Engineer: What surface does this nanobody cover on its target, acetolactate synthase from Bacteroidota?

The target sequence, possibly a single domain, is: MIIPQLSIFLENKSGRLTEVLEVLGKENIKITALSVADTSEFGILRLIVSDPEKAKSVLKQHLFTVNLSEVISVMAPNEAKYYAKVLKVLSDLDISVEYTYAFSRGSKSIIILRCSNNDDAIKALKDHEMELLNASELYKI

The starting nanobody is: QLQLVESGGGLVQAGGSMRLSCAASRNVSDDILGWHRQAPGKQRELVAKIDGYHTSYADSVKGRFTISRDNTKNTVYLQMNSLKVEDTAVYYCAAFDIDRDRRYWGQGTQVTVSS

The two are predicted to dock like this:
Amino acid sequence: MIIPQLSIFLENKSGRLTEVLEVLGKENIKITALSVADTSEFGILRLIVSDPEKAKSVLKQHLFTVNLSEVISVMAPNEAKYYAKVLKVLSDLDISVEYTYAFSRGSKSIIILRCSNNDDAIKALKDHEMELLNASELYKI
Amino acid sequence: QLQLVESGGGLVQAGGSMRLSCAASRNVSDDILGWHRQAPGKQRELVAKIDGYHTSYADSVKGRFTISRDNTKNTVYLQMNSLKVEDTAVYYCAAFDIDRDRRYWGQGTQVTVSS
């Protein structure tokens, strides 16, 4: 149930996000999810894409600092209480959520999580009957 | 955890040069590395930053300081030339793990520039 995510360093320069998207577009790489985390010094772009190894390779060729991170995908009803339940399951077991983001598909929400221990998080979420997606399932949504 | 250990600081006369080193306890080739400094009574400020491909510098040190890295030694350097009294500060090595959104600091090394 581990999903590969791109983590891309963005300098605080105009147009760097657009450039990433243009590069991936030329390679016909589809984007399922996108999130930006900004600091006062730089941004981190997080992408879930159809071909993560190719995406990493082409972005490195374009001189981006990029890594593949391991994340978890949970599908839940599109209501805030279910997102809260997911986070409470993890917090009750002292599993830190380093970051999270979500997007909607119809009546469902897809919640992306980076945890301090992803394997423990997967076990905890499965024990609470949460629906985890693998990469193949996530890309078909 | 990542540990960072600075070395190379000390006393130097104005106009002189000094090189700082920072050894990392793990591979940092994918991290954003940098040097910050804190002068007495001032806030810590970014001096220089290096990612896998780009460097950037504070305006006050451009042309005088050079950041570099040796990935085989997990080490980042700061070459400081044409030192001024106002460069006197504790210099801190920093690493940012973009995978986990975590910043790590060294303990710092004192640089003192005498006139």

Analyst: It covers strands and neighboring loops where the target's hydrophobic Phe9, Phe42 and Ile44 lie among charged residues such as Glu11, Arg46 and Arg114. The binder reaches them with its three binding loops, CDR1 to CDR3. Numbering runs sequentially along each chain, without an antibody scheme. All structures and binding changes here are predictions, not measurements.

Engineer: What does aspartate 30 to glutamate do in the binder's CDR1?

Analyst: Predicted binding is essentially unchanged. Asp30 only grazes the target's Lys60, Thr65 and Asn67. The longer glutamate forms a salt bridge with Lys60, and binder Asp101 gains contact with target Tyr99, but neither shows up as a benefit. The starting design stays.

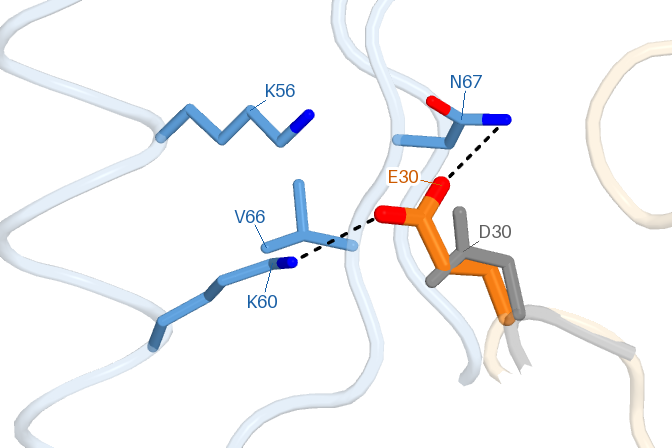
Aspartate 30 to glutamate, with the old side chain gray, the new one orange, and target Lys56, Lys60, Val66 and Asn67 blue. Each close-up shows one of several predicted models, with close polar atoms joined by dashes; the text counts only contacts that most of the models share.

Engineer: And isoleucine 98 to valine, in CDR3?

Analyst: That is computed to be unfavorable. Ile98 rests against the target's Ser7, Ile44 and Thr65, and with valine the binder cannot be placed reliably. Losing a carbon may leave that patch underfilled.

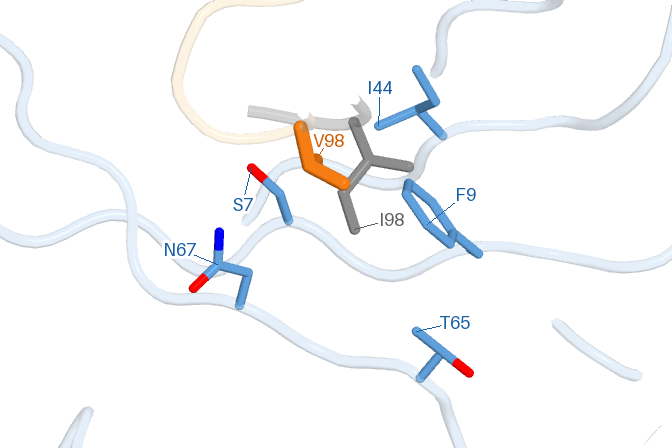
Isoleucine 98 to valine, beside target Ser7, Phe9, Ile44 and Thr65.

Engineer: What about histidine 54 to lysine, in CDR2?

Analyst: Predicted binding is weaker. His54 hydrogen-bonds to the target's Glu11. Lysine might seem a natural partner for that acid, but no dependable complex emerges, so the contacts offer no explanation.

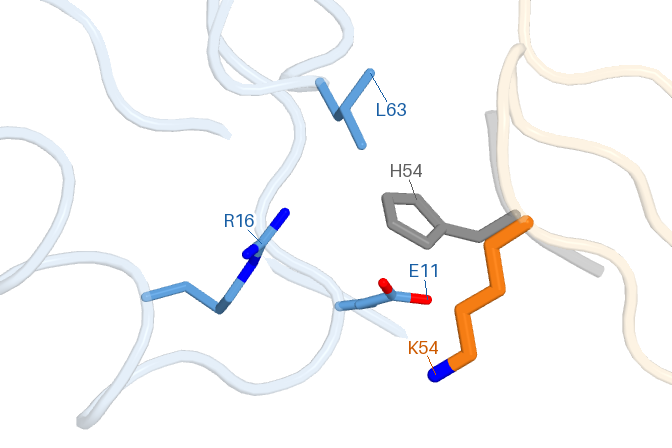
Histidine 54 to lysine, near target Glu11, Arg16 and Leu63.

Engineer: Suppose a candidate combines isoleucine 32 to histidine, histidine 54 to arginine and aspartate 101 to tyrosine, one in each loop.

Analyst: The combination is computed to be unfavorable. Beforehand, Ile32 touches target Phe9, His54 bonds to target Glu11, and Asp101 forms a salt bridge with target Arg46. The new arrangement is uncertain, and no single mutation can be blamed.

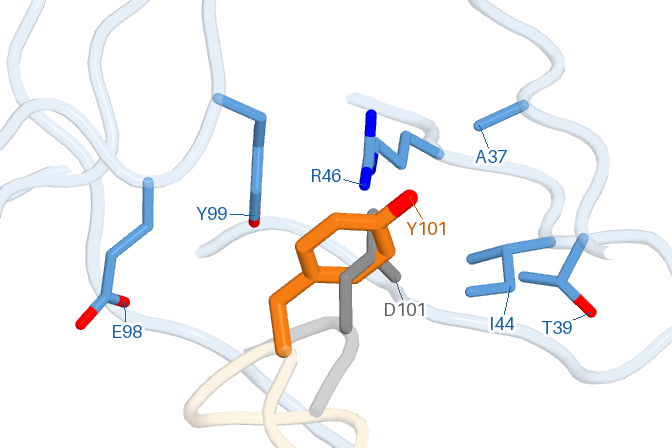
Aspartate 101 to tyrosine, with target Ile44, Arg46, Glu98 and Tyr99.

Engineer: How does aspartate 101 to phenylalanine fare alone?

Analyst: It weakens predicted binding. Phenylalanine cannot keep the salt bridge to target Arg46, and no trustworthy binding geometry is found. A bulky nonpolar ring may be a poor substitute for a polar partner there.

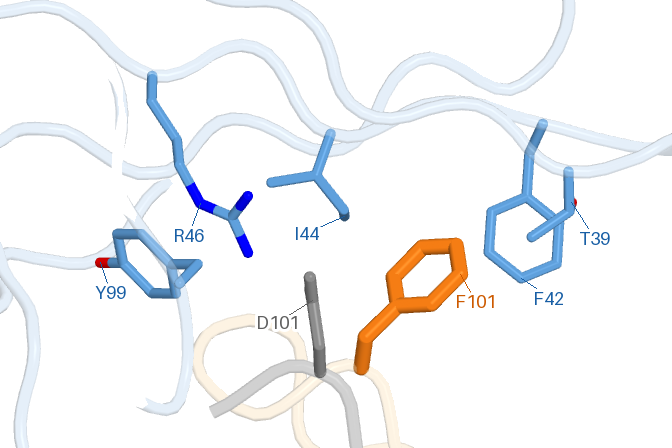
Aspartate 101 to phenylalanine, among target Phe42, Ile44, Arg46 and Tyr99.

Engineer: And isoleucine 98 to tryptophan?

Analyst: Predicted binding is weaker, with the binder's placement unresolved. The rigid double ring may be too large for the space isoleucine occupies against target Ser7, Ile44 and Thr65.

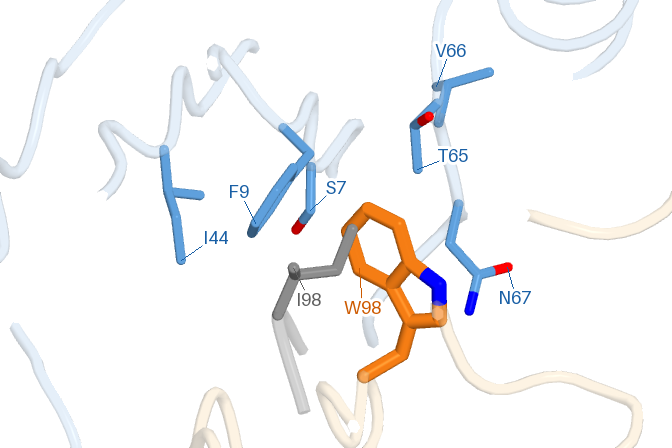
Isoleucine 98 to tryptophan, beside target Ser7, Phe9, Ile44 and Thr65.

Engineer: What happens with aspartate 101 to serine?

Analyst: This is computed to be favorable, and it becomes the best design so far. The salt bridge to target Arg46 gives way to a hydrogen bond. A neutral polar group may satisfy that arginine while costing less to strip of water than a carboxylate does.

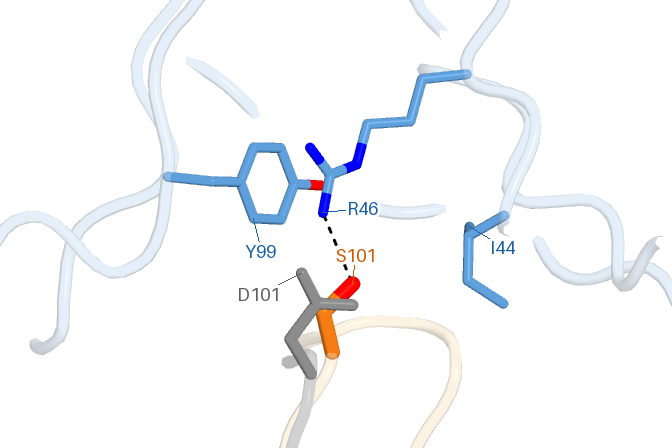
Aspartate 101 to serine, with target Ile44, Arg46 and Tyr99.

Engineer: With Ser101 in the binder, what does histidine 54 to lysine do?

Analyst: Again, predicted binding is weaker. Histidine lies against target Glu11 in this design, while lysine yields no reliable complex. A positive charge alone is apparently not enough here.

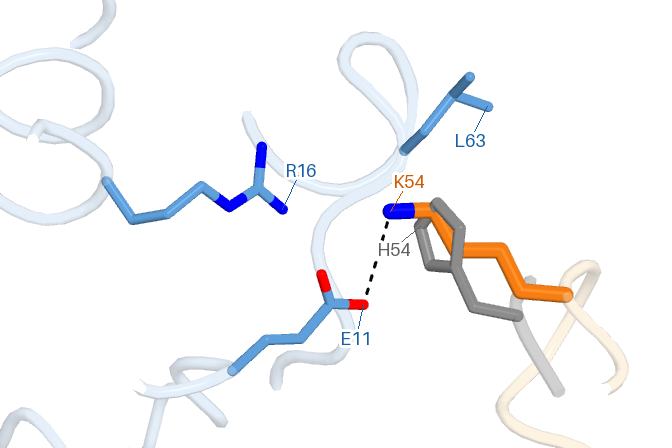
Histidine 54 to lysine, alongside target Glu11, Arg16 and Leu63.

Engineer: What about arginine 100 to glutamate, in CDR3?

Analyst: The reversal is computed to be unfavorable. Arg100 contacts the target's Glu98 and Arg114, forming a salt bridge with the former despite the latter's like charge. Glutamate hardly reaches either. A backbone hydrogen bond to target Thr65 also shifts from binder Gly52 to Asp51, and binder Asp99 loses one to target Tyr99. These losses may outweigh any relief from repulsion.

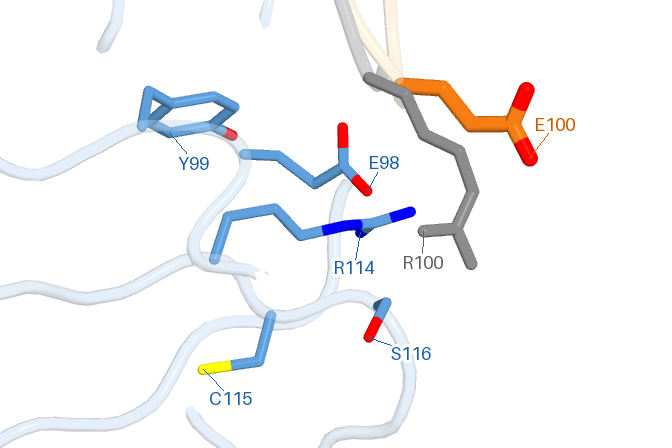
Arginine 100 to glutamate, near target Glu98, Tyr99, Arg114 and Ser116.

Engineer: And isoleucine 98 to methionine?

Analyst: Predicted binding is stronger, so Met98 joins Ser101 in the best design so far. Isoleucine here touches target Ile44, Thr65, Val66 and Asn67. Methionine keeps Ile44 and Thr65 and trades the others for Phe9. Its flexible, unbranched chain probably reaches that aromatic ring without crowding the site.

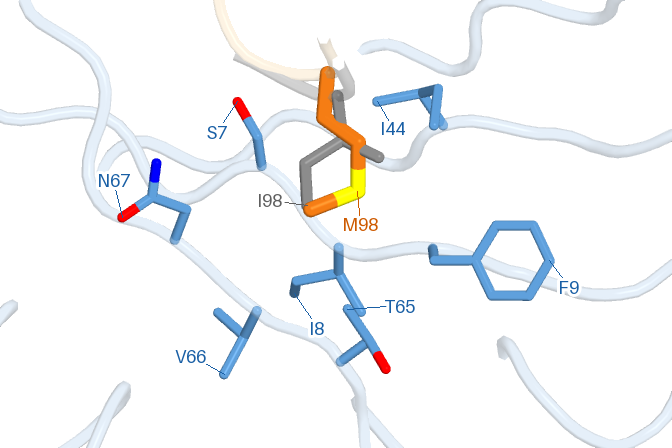
Isoleucine 98 to methionine, among target Phe9, Ile44, Thr65, Val66 and Asn67.

Engineer: How about aspartate 31 to leucine, in CDR1?

Analyst: It is computed to be unfavorable. Neither side chain touches the target consistently, so the interface contacts do not account for the loss.

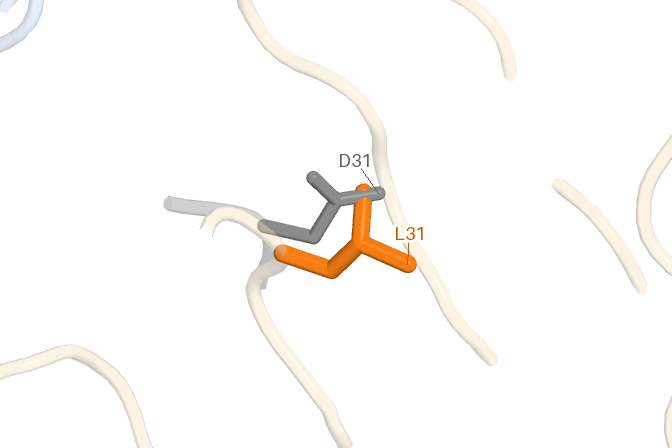
Aspartate 31 to leucine, with no target residue near enough to draw.

Engineer: What comes of glycine 52 to alanine and histidine 54 to arginine in CDR2, together with serine 101 to asparagine?

Analyst: Together they strengthen predicted binding, and all three enter the best design so far. Ala52 keeps glycine's backbone hydrogen bond to target Thr65 and now also nestles against it. His54 has only glancing contacts by this stage, whereas Arg54 lies along target Glu11 and forms a salt bridge with it, though near the target's positive Arg16. Asn101 preserves the hydrogen bond to target Arg46 and adds contact with Tyr99.

Elsewhere, binder Met98 gains target Ser7 and Val66. The binder's Tyr53 and Arg100 lose contact with target Thr65 and Glu98, respectively, and its Asp99 loses the backbone bond to target Tyr99. The credit belongs to the set, since no mutation is isolated.

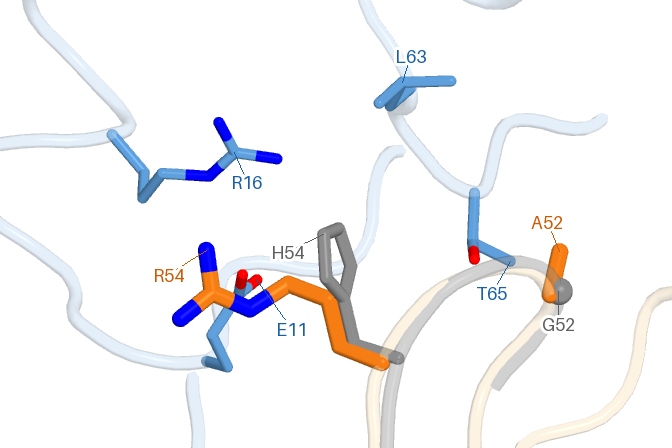
Histidine 54 to arginine and glycine 52 to alanine, with target Glu11, Arg16, Leu63 and Thr65.

Engineer: What does methionine 98 to isoleucine do in this setting?

Analyst: Predicted binding is much weaker. Isoleucine still meets target Ser7, Ile44, Thr65 and Val66, but loses Phe9 and a backbone hydrogen bond to Arg46. Binder Lys49 also leaves Phe9, and binder Asn101 loses target Arg46 and Tyr99. Methionine thus seems to help seat other residues as well as filling its own site.

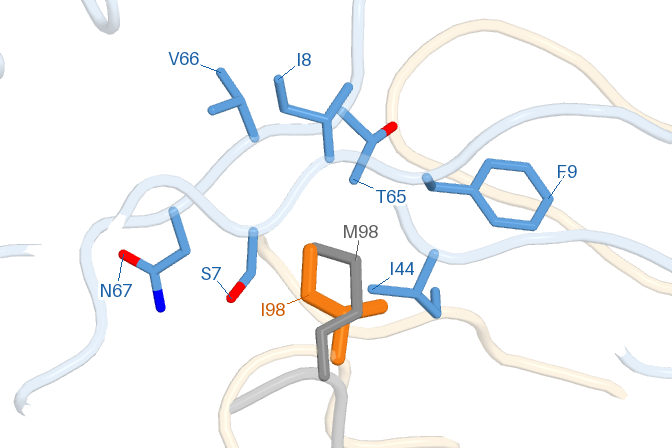
Methionine 98 to isoleucine, beside target Ser7, Phe9, Ile44, Thr65 and Val66.

Engineer: And arginine 54 to glutamate?

Analyst: That is computed to be strongly unfavorable. The salt bridge with target Glu11 is replaced by two neighboring negative charges. Glu54 does pair with target Lys13, but this apparently fails to compensate.

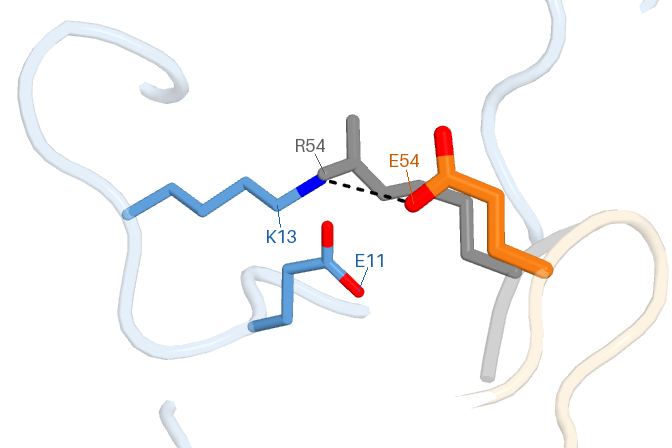
Arginine 54 to glutamate, near target Glu11 and Lys13.

Engineer: How does arginine 100 to lysine compare?

Analyst: It is computed to be about neutral, so arginine stays. Arg100 now hydrogen-bonds to the backbone of target Ser116 and sits near target Arg114. Lysine only brushes the target's Glu98 and Arg114, while binder Met98 picks up target Ile8. The Ser116 bond therefore looks dispensable.

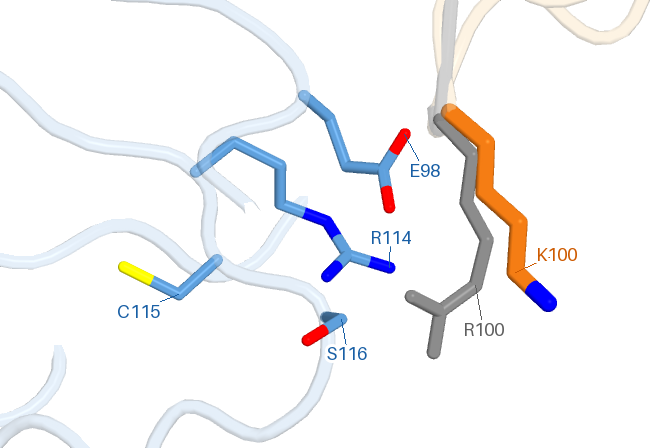
Arginine 100 to lysine, with target Glu98, Arg114, Cys115 and Ser116.

Engineer: Consider aspartate 99 to isoleucine, arginine 100 to tryptophan and asparagine 101 to tyrosine, all in CDR3.

Analyst: This candidate's predicted binding is far weaker. Ile99 touches target Asn67 and Ser69 but lacks aspartate's hydrogen bond to Ser69 and salt bridge to Arg114. Trp100 lies against target Glu98, Arg114 and Ser116, without the Ser116 hydrogen bond. Tyr101 contacts target Ala37, Thr39, Ile44 and Tyr99, and bonds to the backbone of Asp38 instead of to Arg46. Binder Met98 also loses target Ser7. Added bulk seems not to repay the lost polar pairings, although the individual effects cannot be separated.

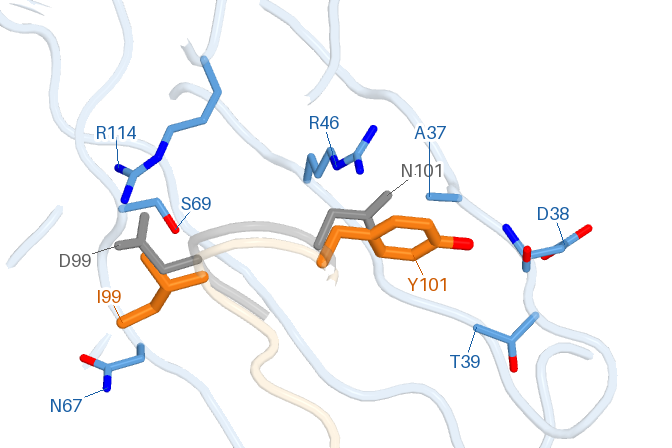
Asparagine 101 to tyrosine and aspartate 99 to isoleucine, among target Asp38, Arg46, Asn67, Ser69 and Arg114.

Engineer: What about aspartate 51 to glutamate in CDR2, with arginine 100 to lysine and asparagine 101 to glutamine?

Analyst: The set is computed to be highly unfavorable. Glu51 retains contact with target Phe9 and the hydrogen bond to Thr65, still near the negative Glu11, but no longer fits closely against Thr65. Lys100 touches target Glu98 and lacks the Ser116 bond. Gln101 keeps target Arg46 and Tyr99, adding Ile44 and a hydrogen bond to Ser7.

Binder Met98 gains target Asn67, but the binder's Asp30, Lys49 and Ala52 lose close contact with target Asn67, Phe42 and Thr65, respectively. Since Lys100 alone changes little, the longer side chains at 51 and 101 are the likelier causes, perhaps by displacing the loops.

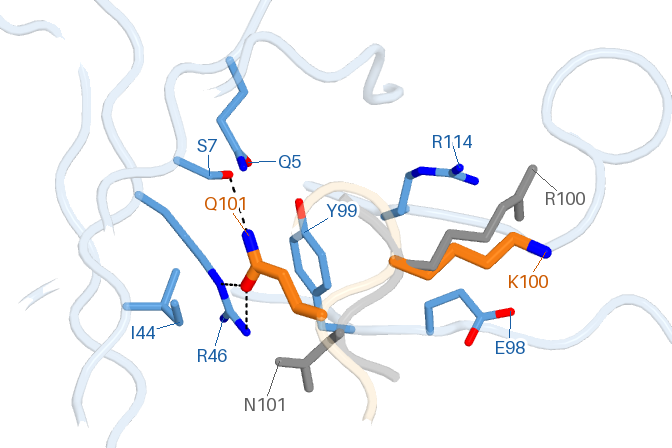
Asparagine 101 to glutamine and arginine 100 to lysine, with target Ser7, Ile44, Arg46, Glu98 and Tyr99.

Engineer: And tyrosine 53 to aspartate, in CDR2?

Analyst: Predicted binding becomes much weaker. Tyr53 rests on the target's Leu63 and Phe64 and hydrogen-bonds to the backbone of Lys60. With aspartate, the complex cannot be modelled with confidence. A short, charged side chain probably cannot cover that hydrophobic patch or reach the same backbone.

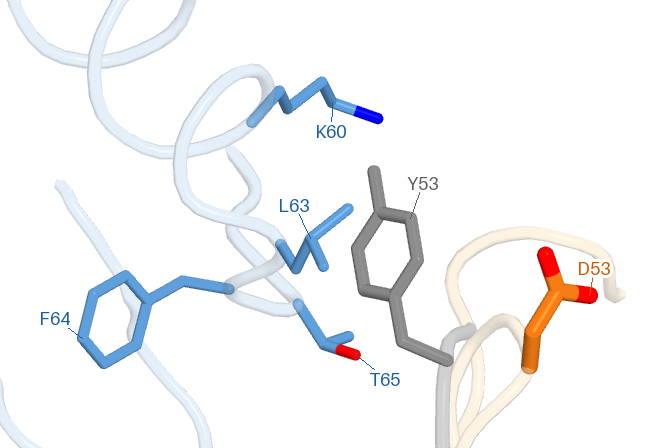
Tyrosine 53 to aspartate, beside target Lys60, Leu63, Phe64 and Thr65.

Engineer: Which design is best overall?

Analyst: The one carrying glycine 52 to alanine, histidine 54 to arginine, isoleucine 98 to methionine and aspartate 101 to asparagine. Its predicted binding is far stronger than the starting design's, with moderate confidence in the modelled interface.

Its sequence is: QLQLVESGGGLVQAGGSMRLSCAASRNVSDDILGWHRQAPGKQRELVAKIDAYRTSYADSVKGRFTISRDNTKNTVYLQMNSLKVEDTAVYYCAAFDMDRNRRYWGQGTQVTVSS

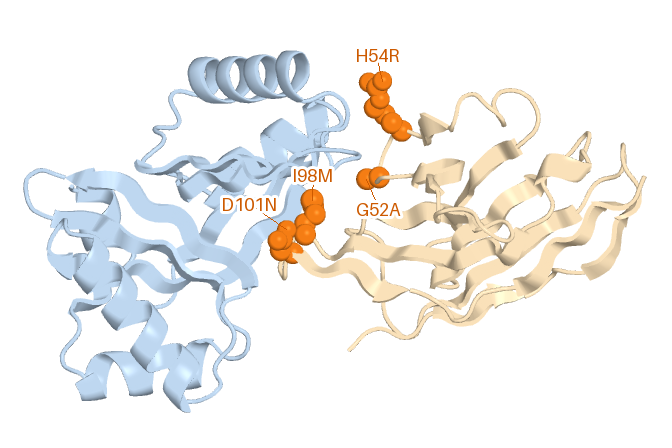
The whole final complex, with the target pale blue, the binder pale orange, and side chains that differ from the start as orange spheres.

Engineer: So what does this target want from a binder?

Analyst: The predictions favor a flexible hydrophobic methionine at binder position 98, reaching target Phe9 and Ile44, and a tyrosine at 53 over target Leu63 and Phe64. At 101 they favor a compact, neutral hydrogen-bonding partner for target Arg46, such as serine or asparagine. Arginine at 54, facing target Glu11, and alanine at 52, against target Thr65, are favored as a set with Asn101. Binder Asp99 looks worth keeping for target Ser69 and Arg114, though it is never changed alone, and position 100 accepts either arginine or lysine.

They disfavor valine, isoleucine or tryptophan at 98, aspartate at 53, lysine or glutamate at 54, glutamate at 100, leucine at 31 and aromatic rings at 101. Lengthening 51 and 101 together also looks costly. On this surface, extra contacts or a new salt bridge do not by themselves mean stronger predicted binding.